# Fitting a minibinder to a Niabella lipocalin-like protein

How does a small protein grip a surface that mixes charged, polar and greasy groups? The site on this lipocalin-like domain-containing protein from Niabella spans strands and loops, and a binder must cover its nonpolar patches without leaving polar groups stranded.

Target sequence: MSIVKHRFSLPQGMIPFLFLCITAGCSKDFFKPYSERIIGRWELYDTNKIGLGSSRIVYSEGSFQFSSDGSFFYTRRSGAQYAGTWRLKKYTVTVTNSEGQQSSEQKHSLLLSATNIEDQQVLAENFDDLNFTGTDRFKAEVSNNFNTVTYKFKRN

Starting binder, 89 residues: QEISLSFSFEKDKNGNLVGRFNLGSYSVSIPLKSTSEEQIDEIFSKAKEDKKNLSKEQKQIAVLFLQMLSFDDDKLFEKVEEIKKELFQ

Co-folded model of the target and the binder:
Amino acid sequence: MSIVKHRFSLPQGMIPFLFLCITAGCSKDFFKPYSERIIGRWELYDTNKIGLGSSRIVYSEGSFQFSSDGSFFYTRRSGAQYAGTWRLKKYTVTVTNSEGQQSSEQKHSLLLSATNIEDQQVLAENFDDLNFTGTDRFKAEVSNNFNTVTYKFKRN
Amino acid sequence: QEISLSFSFEKDKNGNLVGRFNLGSYSVSIPLKSTSEEQIDEIFSKAKEDKKNLSKEQKQIAVLFLQMLSFDDDKLFEKVEEIKKELFQ
């Protein structure tokens, strides 16, 4: 007997309850690539800088909409609207510890490029470290040697 | 006096993105689809020459431009990550 979801139309005794995945069906998102998990509408609810010196911060709040065709829409609370594209990639960085040992670490980058629909000004940012912190939350970071800006998003 | 650093993107007649980078008197236009390692190295070399005169924000802007140029090429993108480390040292 198959265990795929189509088999739920099968006789009662075989049990469609392979295990309880109902509301825990959020675990399905865990296995999806980030490019699928990010689709939808998100609110930027926190922007935090850790470290010294100034940092370029172009996003501090607003609504972010990611579509499966790669299109991106951003609305500030002021009502300013930006349209453009998003792209996501997995990449490898070499990390050197304090003992000089090198290791490879994989990260996800999110590239946003958008234009204000009224005045055509460009807004672009590459978040160099994106991680989902829950089914309905992700964190994106922009880092350098001096500081890290962390952006936290929740699904609407 | 501070040195200027900026970039912009525009579409050519075929709809392809072309990036323009300015650093002081240095200026270059690079189609994103045809970005080469030599072009990445040239921009990095120019930023490195002026490293002491660039603000942290200007270094971030230069790195962002290089990241946009290299996003579709894994080897170039990894190279840009190493450039980022050096530029901020």

All structures and binding effects here are computational judgments of a modelled interface, not measurements. Each trial edits the binder and is compared with the baseline, the best design so far; edits carry forward only where stated.

## The helix faces and a binder loop

Problem 1. What does p.Glu57Asn/p.Phe71Val/p.Lys84Ser do?

Solution. It underperforms badly in silico, yielding no reliable complex. Originally, Glu57 and Phe71 of helix 2 rest on target Arg56 and the strand patch around Lys89, respectively, while Lys84 of helix 3 pairs with target Asp128. Their separate effects are unresolved here.

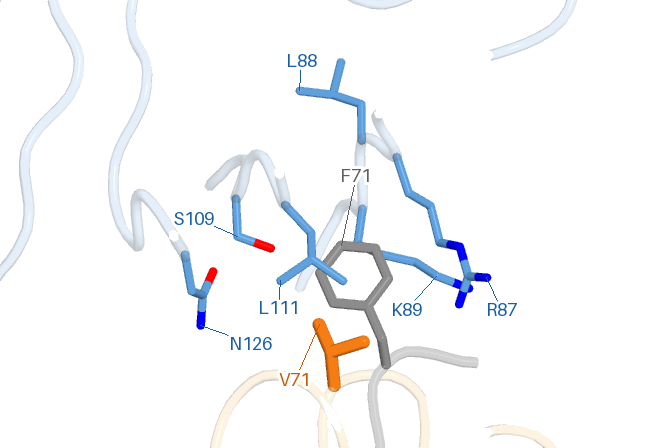
The p.Phe71Val edit, old side chain gray and new orange, with target residues including Arg87, Lys89 and Leu111 in blue. Only one of the repeated predictions is pictured each time, with dashes for its possible hydrogen bonds; the description keeps to bonds found in a majority of the models.

Problem 2. How does the loop edit p.Thr35Val fare?

Solution. It is predicted to be neutral. Neither side chain steadily touches the target, and small contact shifts elsewhere make no net difference.

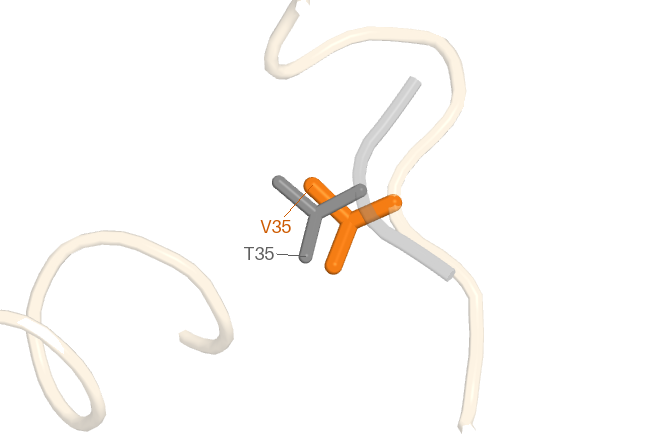
The p.Thr35Val edit, with no target residue close enough to draw.

Problem 3. What follows from p.Lys56Asn in helix 2?

Solution. The predicted effect is strongly positive, and this becomes the baseline. Lysine lay against target Phe146; asparagine instead hydrogen-bonds to the backbone of target Ser54, and binder Glu57 also gains a bond to that serine. A short, neutral amide plausibly suits this polar loop better than a long, flexible cation.

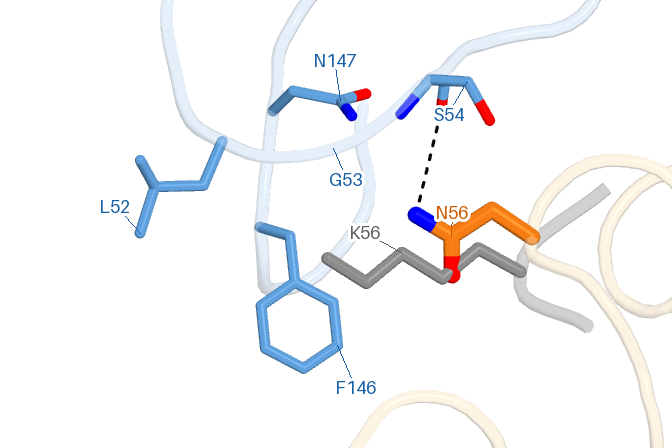
The p.Lys56Asn edit near target Gly53, Ser54 and Phe146.

Problem 4. What is the effect of p.Phe71Ala?

Solution. It scores far below the baseline, with no dependable binding pose. Phenylalanine spreads across target Arg87, Leu88, Lys89 and Leu111, an area that a methyl group presumably cannot cover.

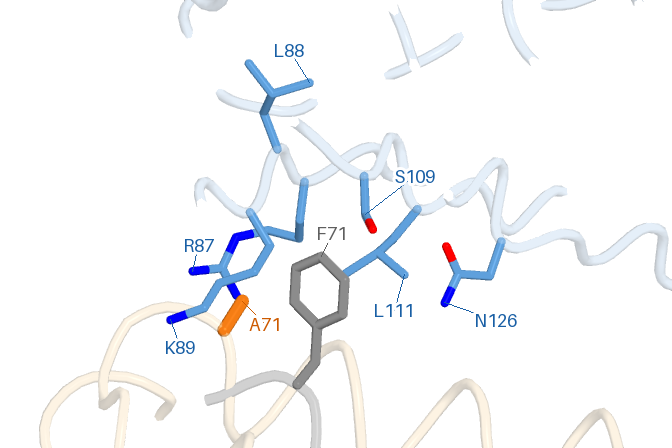
The p.Phe71Ala edit with target Arg87, Leu88, Lys89 and Leu111.

## In and around helices 1 to 3

Problem 5. Does p.Asp50Asn in helix 1 change the score?

Solution. It scores about level. The edit removes a charge at a position with no lasting target contact before or after.

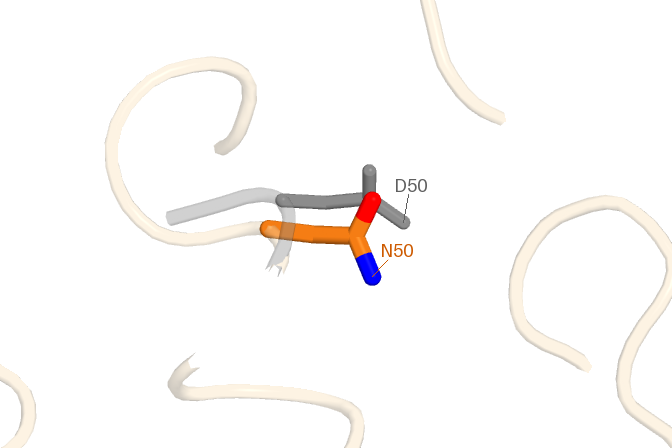
The p.Asp50Asn edit, with no target residue within drawing range.

Problem 6. And p.Asp73Asn, between helices 2 and 3?

Solution. The predicted effect is negligible. Aspartate only grazes target Lys89, so asparagine's lack of steady contact probably sacrifices little.

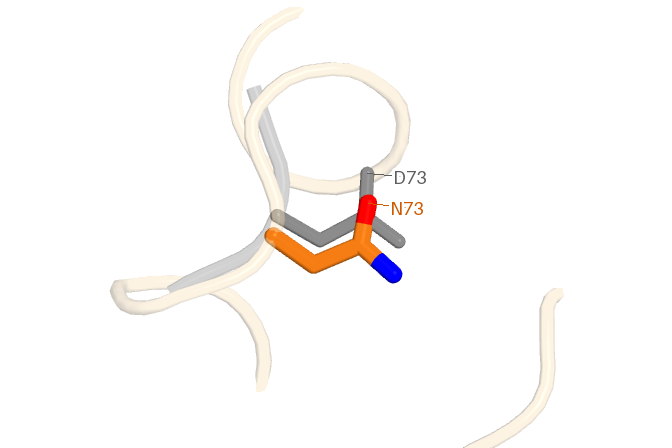
The p.Asp73Asn edit, with no target residue near enough to show.

Problem 7. How does p.Gln67Phe in helix 2 compare?

Solution. It is far inferior by the score, and the model finds no convincing pose. Glutamine packs against and hydrogen-bonds to target Asn126. A phenyl ring cannot make that bond and may also crowd the site.

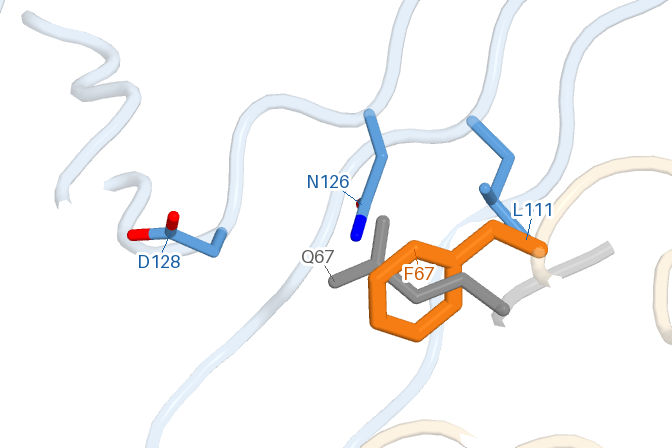
The p.Gln67Phe edit beside target Leu111, Asn126 and Asp128.

Problem 8. What does p.Glu78Ala do in helix 3?

Solution. It is predicted to be deleterious. Glutamate's faint contact with target Thr92 disappears, as does binder Lys84's bond to the backbone of target Ser143. These losses explain little, since trial 2 lost the same bond without penalty.

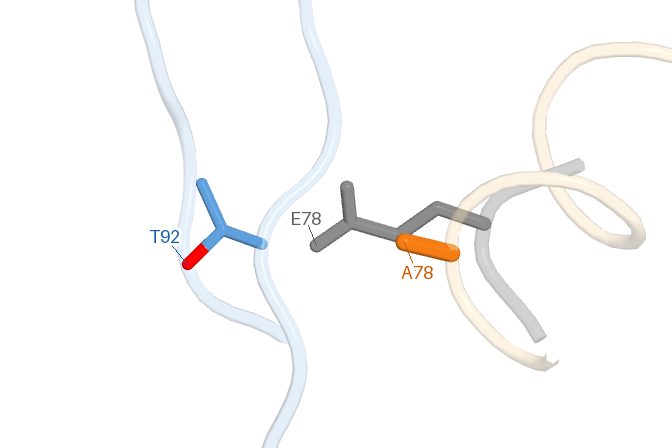
The p.Glu78Ala edit next to target Thr92.

## Helix 2 and the target loops

Problem 9. How does p.Glu57Tyr/p.Met68Val/p.Asp73Glu perform?

Solution. It underperforms by a wide margin in silico, and its placement is uncertain. In the baseline, Glu57 engages target Ser54 and Arg56, Met68 lies on target Leu111, and Asp73 brushes target Lys89. Losing an acid beside arginine or shortening a nonpolar contact could each hurt, but neither is isolated.

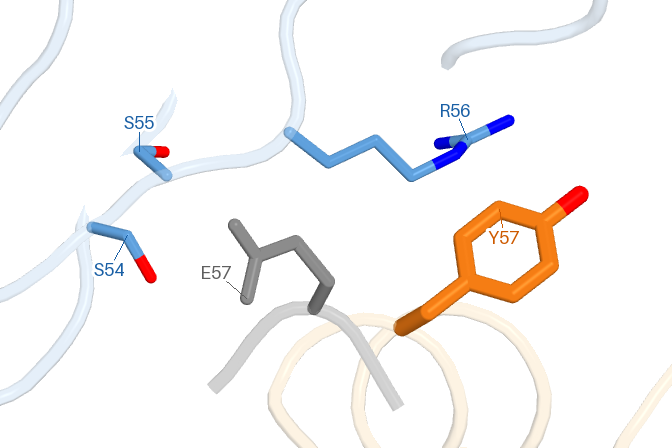
The p.Glu57Tyr edit, laid onto the earlier design's pose, with target Ser54, Ser55 and Arg56.

Problem 10. What about p.Ile61Val in helix 2?

Solution. The predicted effect is neutral. Both branched side chains rest on target Arg56, so isoleucine's extra carbon seems dispensable.

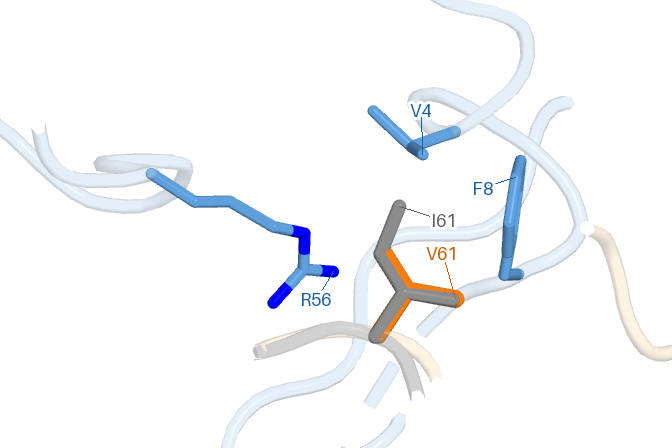
The p.Ile61Val edit with target Val4, Phe8 and Arg56.

Problem 11. What results from p.Asn56Gln/p.Met68Tyr/p.Phe88Leu?

Solution. It scores far below the baseline. Gln56 loses the bond to target Ser54, and binder Glu57 and Gln60 also lose bonds to that loop. Near the end of helix 3, Leu88 keeps target Asn144 but releases Asn145 and Phe146. Tyr68 extends beyond target Leu111 to Ser113 and Ala124 and bonds to the Leu112 backbone. The loop losses may outweigh that gain, though no single edit can be blamed.

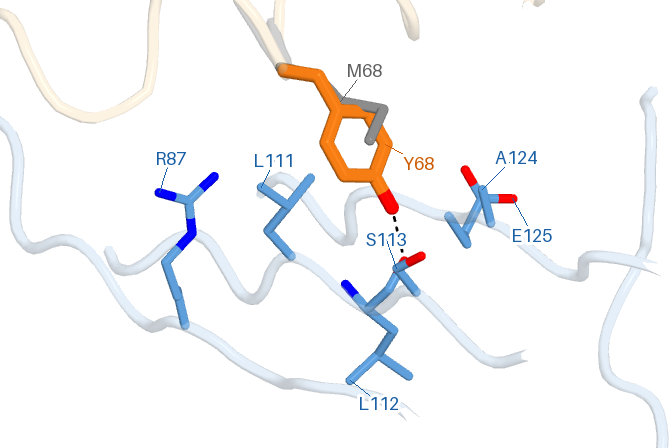
The p.Met68Tyr edit among target Leu111, Leu112, Ser113 and Ala124.

## The binder against the target strands

Problem 12. How does p.Asp50Asn/p.Glu81Val/p.Ile83Leu fare?

Solution. It outperforms the baseline in silico, and all three edits carry forward. In helix 3, Val81 packs on target Tyr91 as glutamate did, perhaps offering the ring a better nonpolar partner. Positions 50 and 83 make no steady target contact. Asn50 alone was neutral earlier, but the credit remains unassigned.

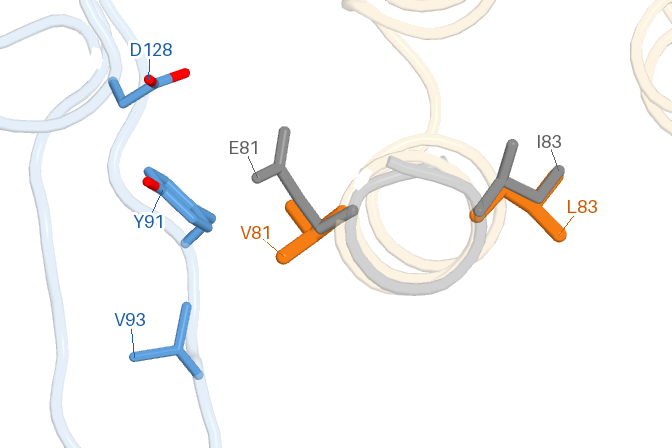
The p.Glu81Val/p.Ile83Leu edits with target Tyr91, Val93 and Asp128.

Problem 13. What does p.Phe77Asn do in helix 3?

Solution. The predicted effect is strongly negative. Phenylalanine covers target Lys89, Tyr91 and Ser109, whereas asparagine just skims Lys89. The small amide probably cannot replace a ring lying against tyrosine and the carbon chain of lysine.

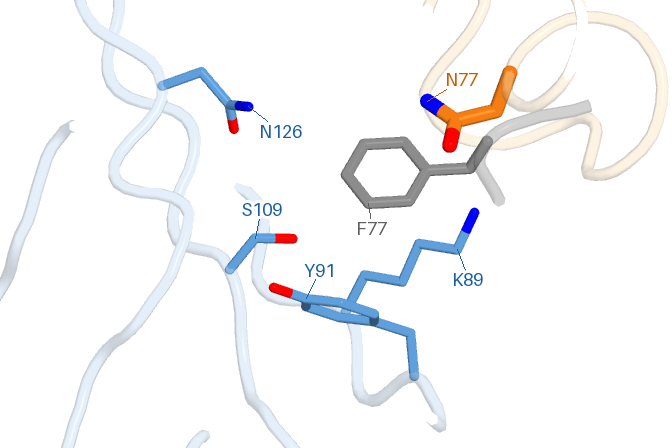
The p.Phe77Asn edit facing target Lys89, Tyr91 and Ser109.

Problem 14. How does p.Phe71Leu compare?

Solution. It is much inferior by the score. Leucine still packs on target Arg87 and Leu111, and its backbone bonds to Arg87 as well as Lys89, but packing on Leu88 and Lys89 is lost. Hydrophobicity without the ring's breadth appears insufficient.

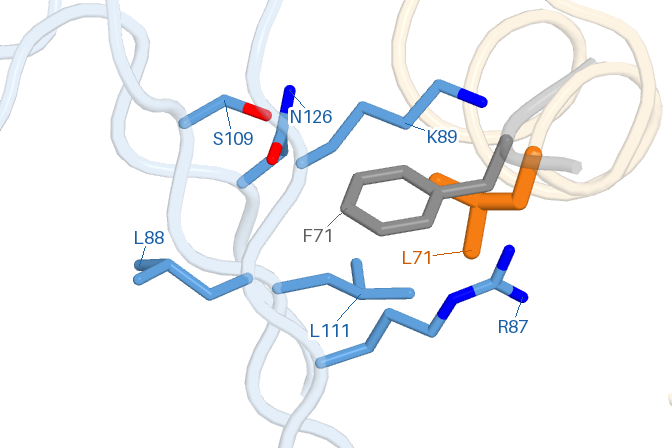
The p.Phe71Leu edit against target Arg87, Leu88, Lys89 and Leu111.

Problem 15. What follows from p.Asn56Gln/p.Phe71Trp/p.Phe77Gln?

Solution. It is predicted to be highly deleterious, with no trustworthy pose. The edits lengthen the amide that bonds to target Ser54, enlarge the ring on target Leu111 and remove the ring on target Tyr91. Given trial 13, Gln77 might suffice to explain this, so tryptophan cannot be judged separately.

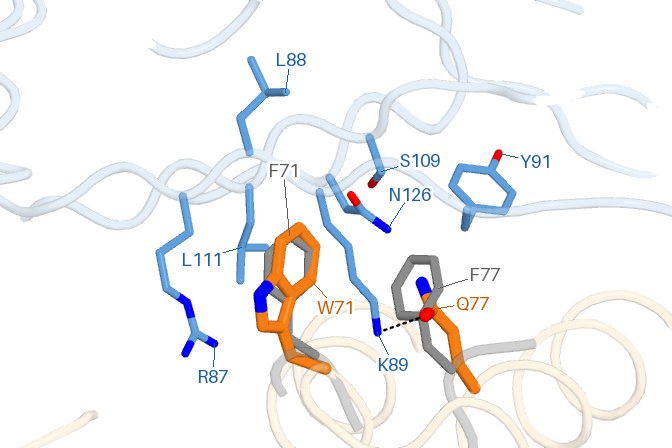
The p.Phe71Trp/p.Phe77Gln edits with target Arg87, Lys89, Tyr91 and Leu111.

Problem 16. What is the effect of p.Glu78Lys?

Solution. It scores on a par with the baseline. Glutamate here bonds to the backbone of target Thr92, while lysine makes no steady contact. Neither that bond nor the negative charge seems necessary.

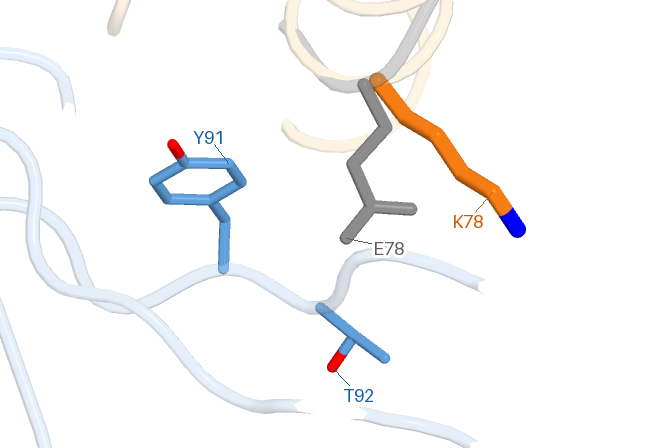
The p.Glu78Lys edit near target Tyr91 and Thr92.

Problem 17. How does p.Phe71Val perform alone?

Solution. It underperforms severely in silico. Valine keeps its backbone bond to target Lys89 and packs on Arg87 and Leu111, but no longer on Leu88 or Lys89. Binder Phe77 replaces Met68 against target Leu111. As with leucine, the smaller side chain probably leaves the patch underfilled.

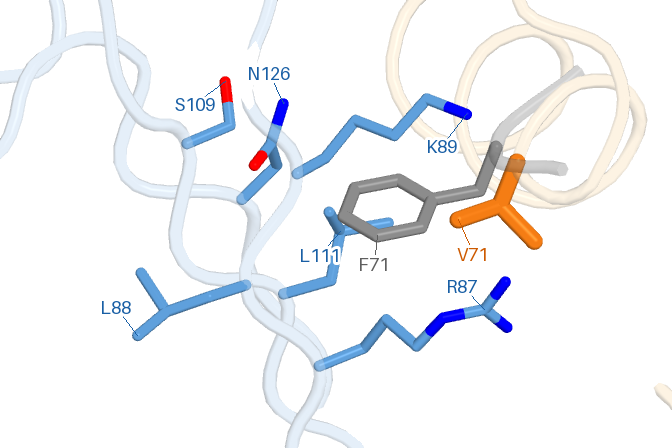
The p.Phe71Val edit with target Arg87, Leu88, Lys89 and Leu111.

Problem 18. What does p.Glu78Leu do?

Solution. It is predicted to be neutral. Leucine trades the bond to target Thr92 for packing on target Tyr91. Longer side chains of varied chemistry seem acceptable here, although alanine, tried on an earlier baseline, scored lower.

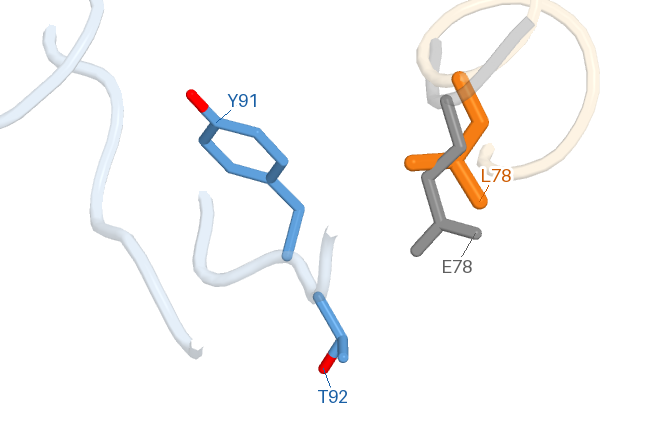
The p.Glu78Leu edit beside target Tyr91 and Thr92.

## The whole interface

The best design comes from trial 12 and carries p.Asp50Asn/p.Lys56Asn/p.Glu81Val/p.Ile83Leu. It scores far above the start, with a confidently predicted interface.

Final binder: QEISLSFSFEKDKNGNLVGRFNLGSYSVSIPLKSTSEEQIDEIFSKAKENKKNLSNEQKQIAVLFLQMLSFDDDKLFEKVVELKKELFQ

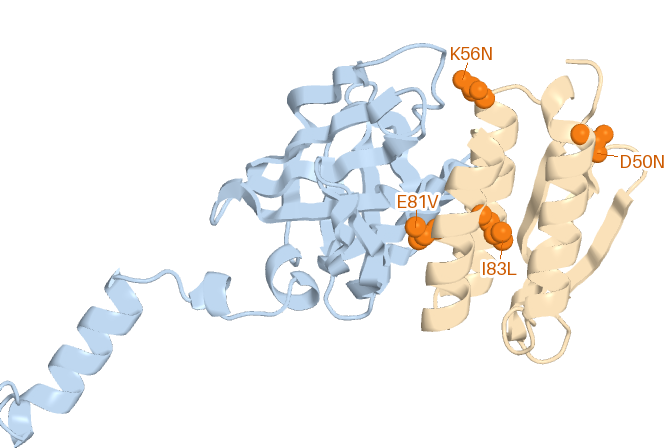
The final complex, target pale blue and binder pale orange, with side chains that differ from the start as orange spheres.

The predictions favor phenylalanine at binder positions 71 and 77, covering the target strands around Arg87, Lys89, Tyr91 and Leu111. They also favor amides for polar partners: Asn56 for the target Ser54 backbone and Gln67 for target Asn126. Val81 on target Tyr91 belongs to a favorable combination but is untested alone.

The model also retains binder Glu57 and Gln60 on the target's Ser54–Arg56 loop, Leu64 and Met68 on its strands, and Phe88 on its Asn144–Phe146 stretch. Binder Asp72, Asp74 and Lys84 form salt bridges with target Arg87, Lys89 and Asp128, respectively. None of these binder residues was edited in isolation.

Binder positions 35, 50, 61 and 73 tolerate the modest single edits tried, and 78 accepts lysine or leucine. The predictions argue against smaller aliphatic residues at 71, a small polar one at 77, phenylalanine at 67, alanine at 78 and a return to lysine at 56.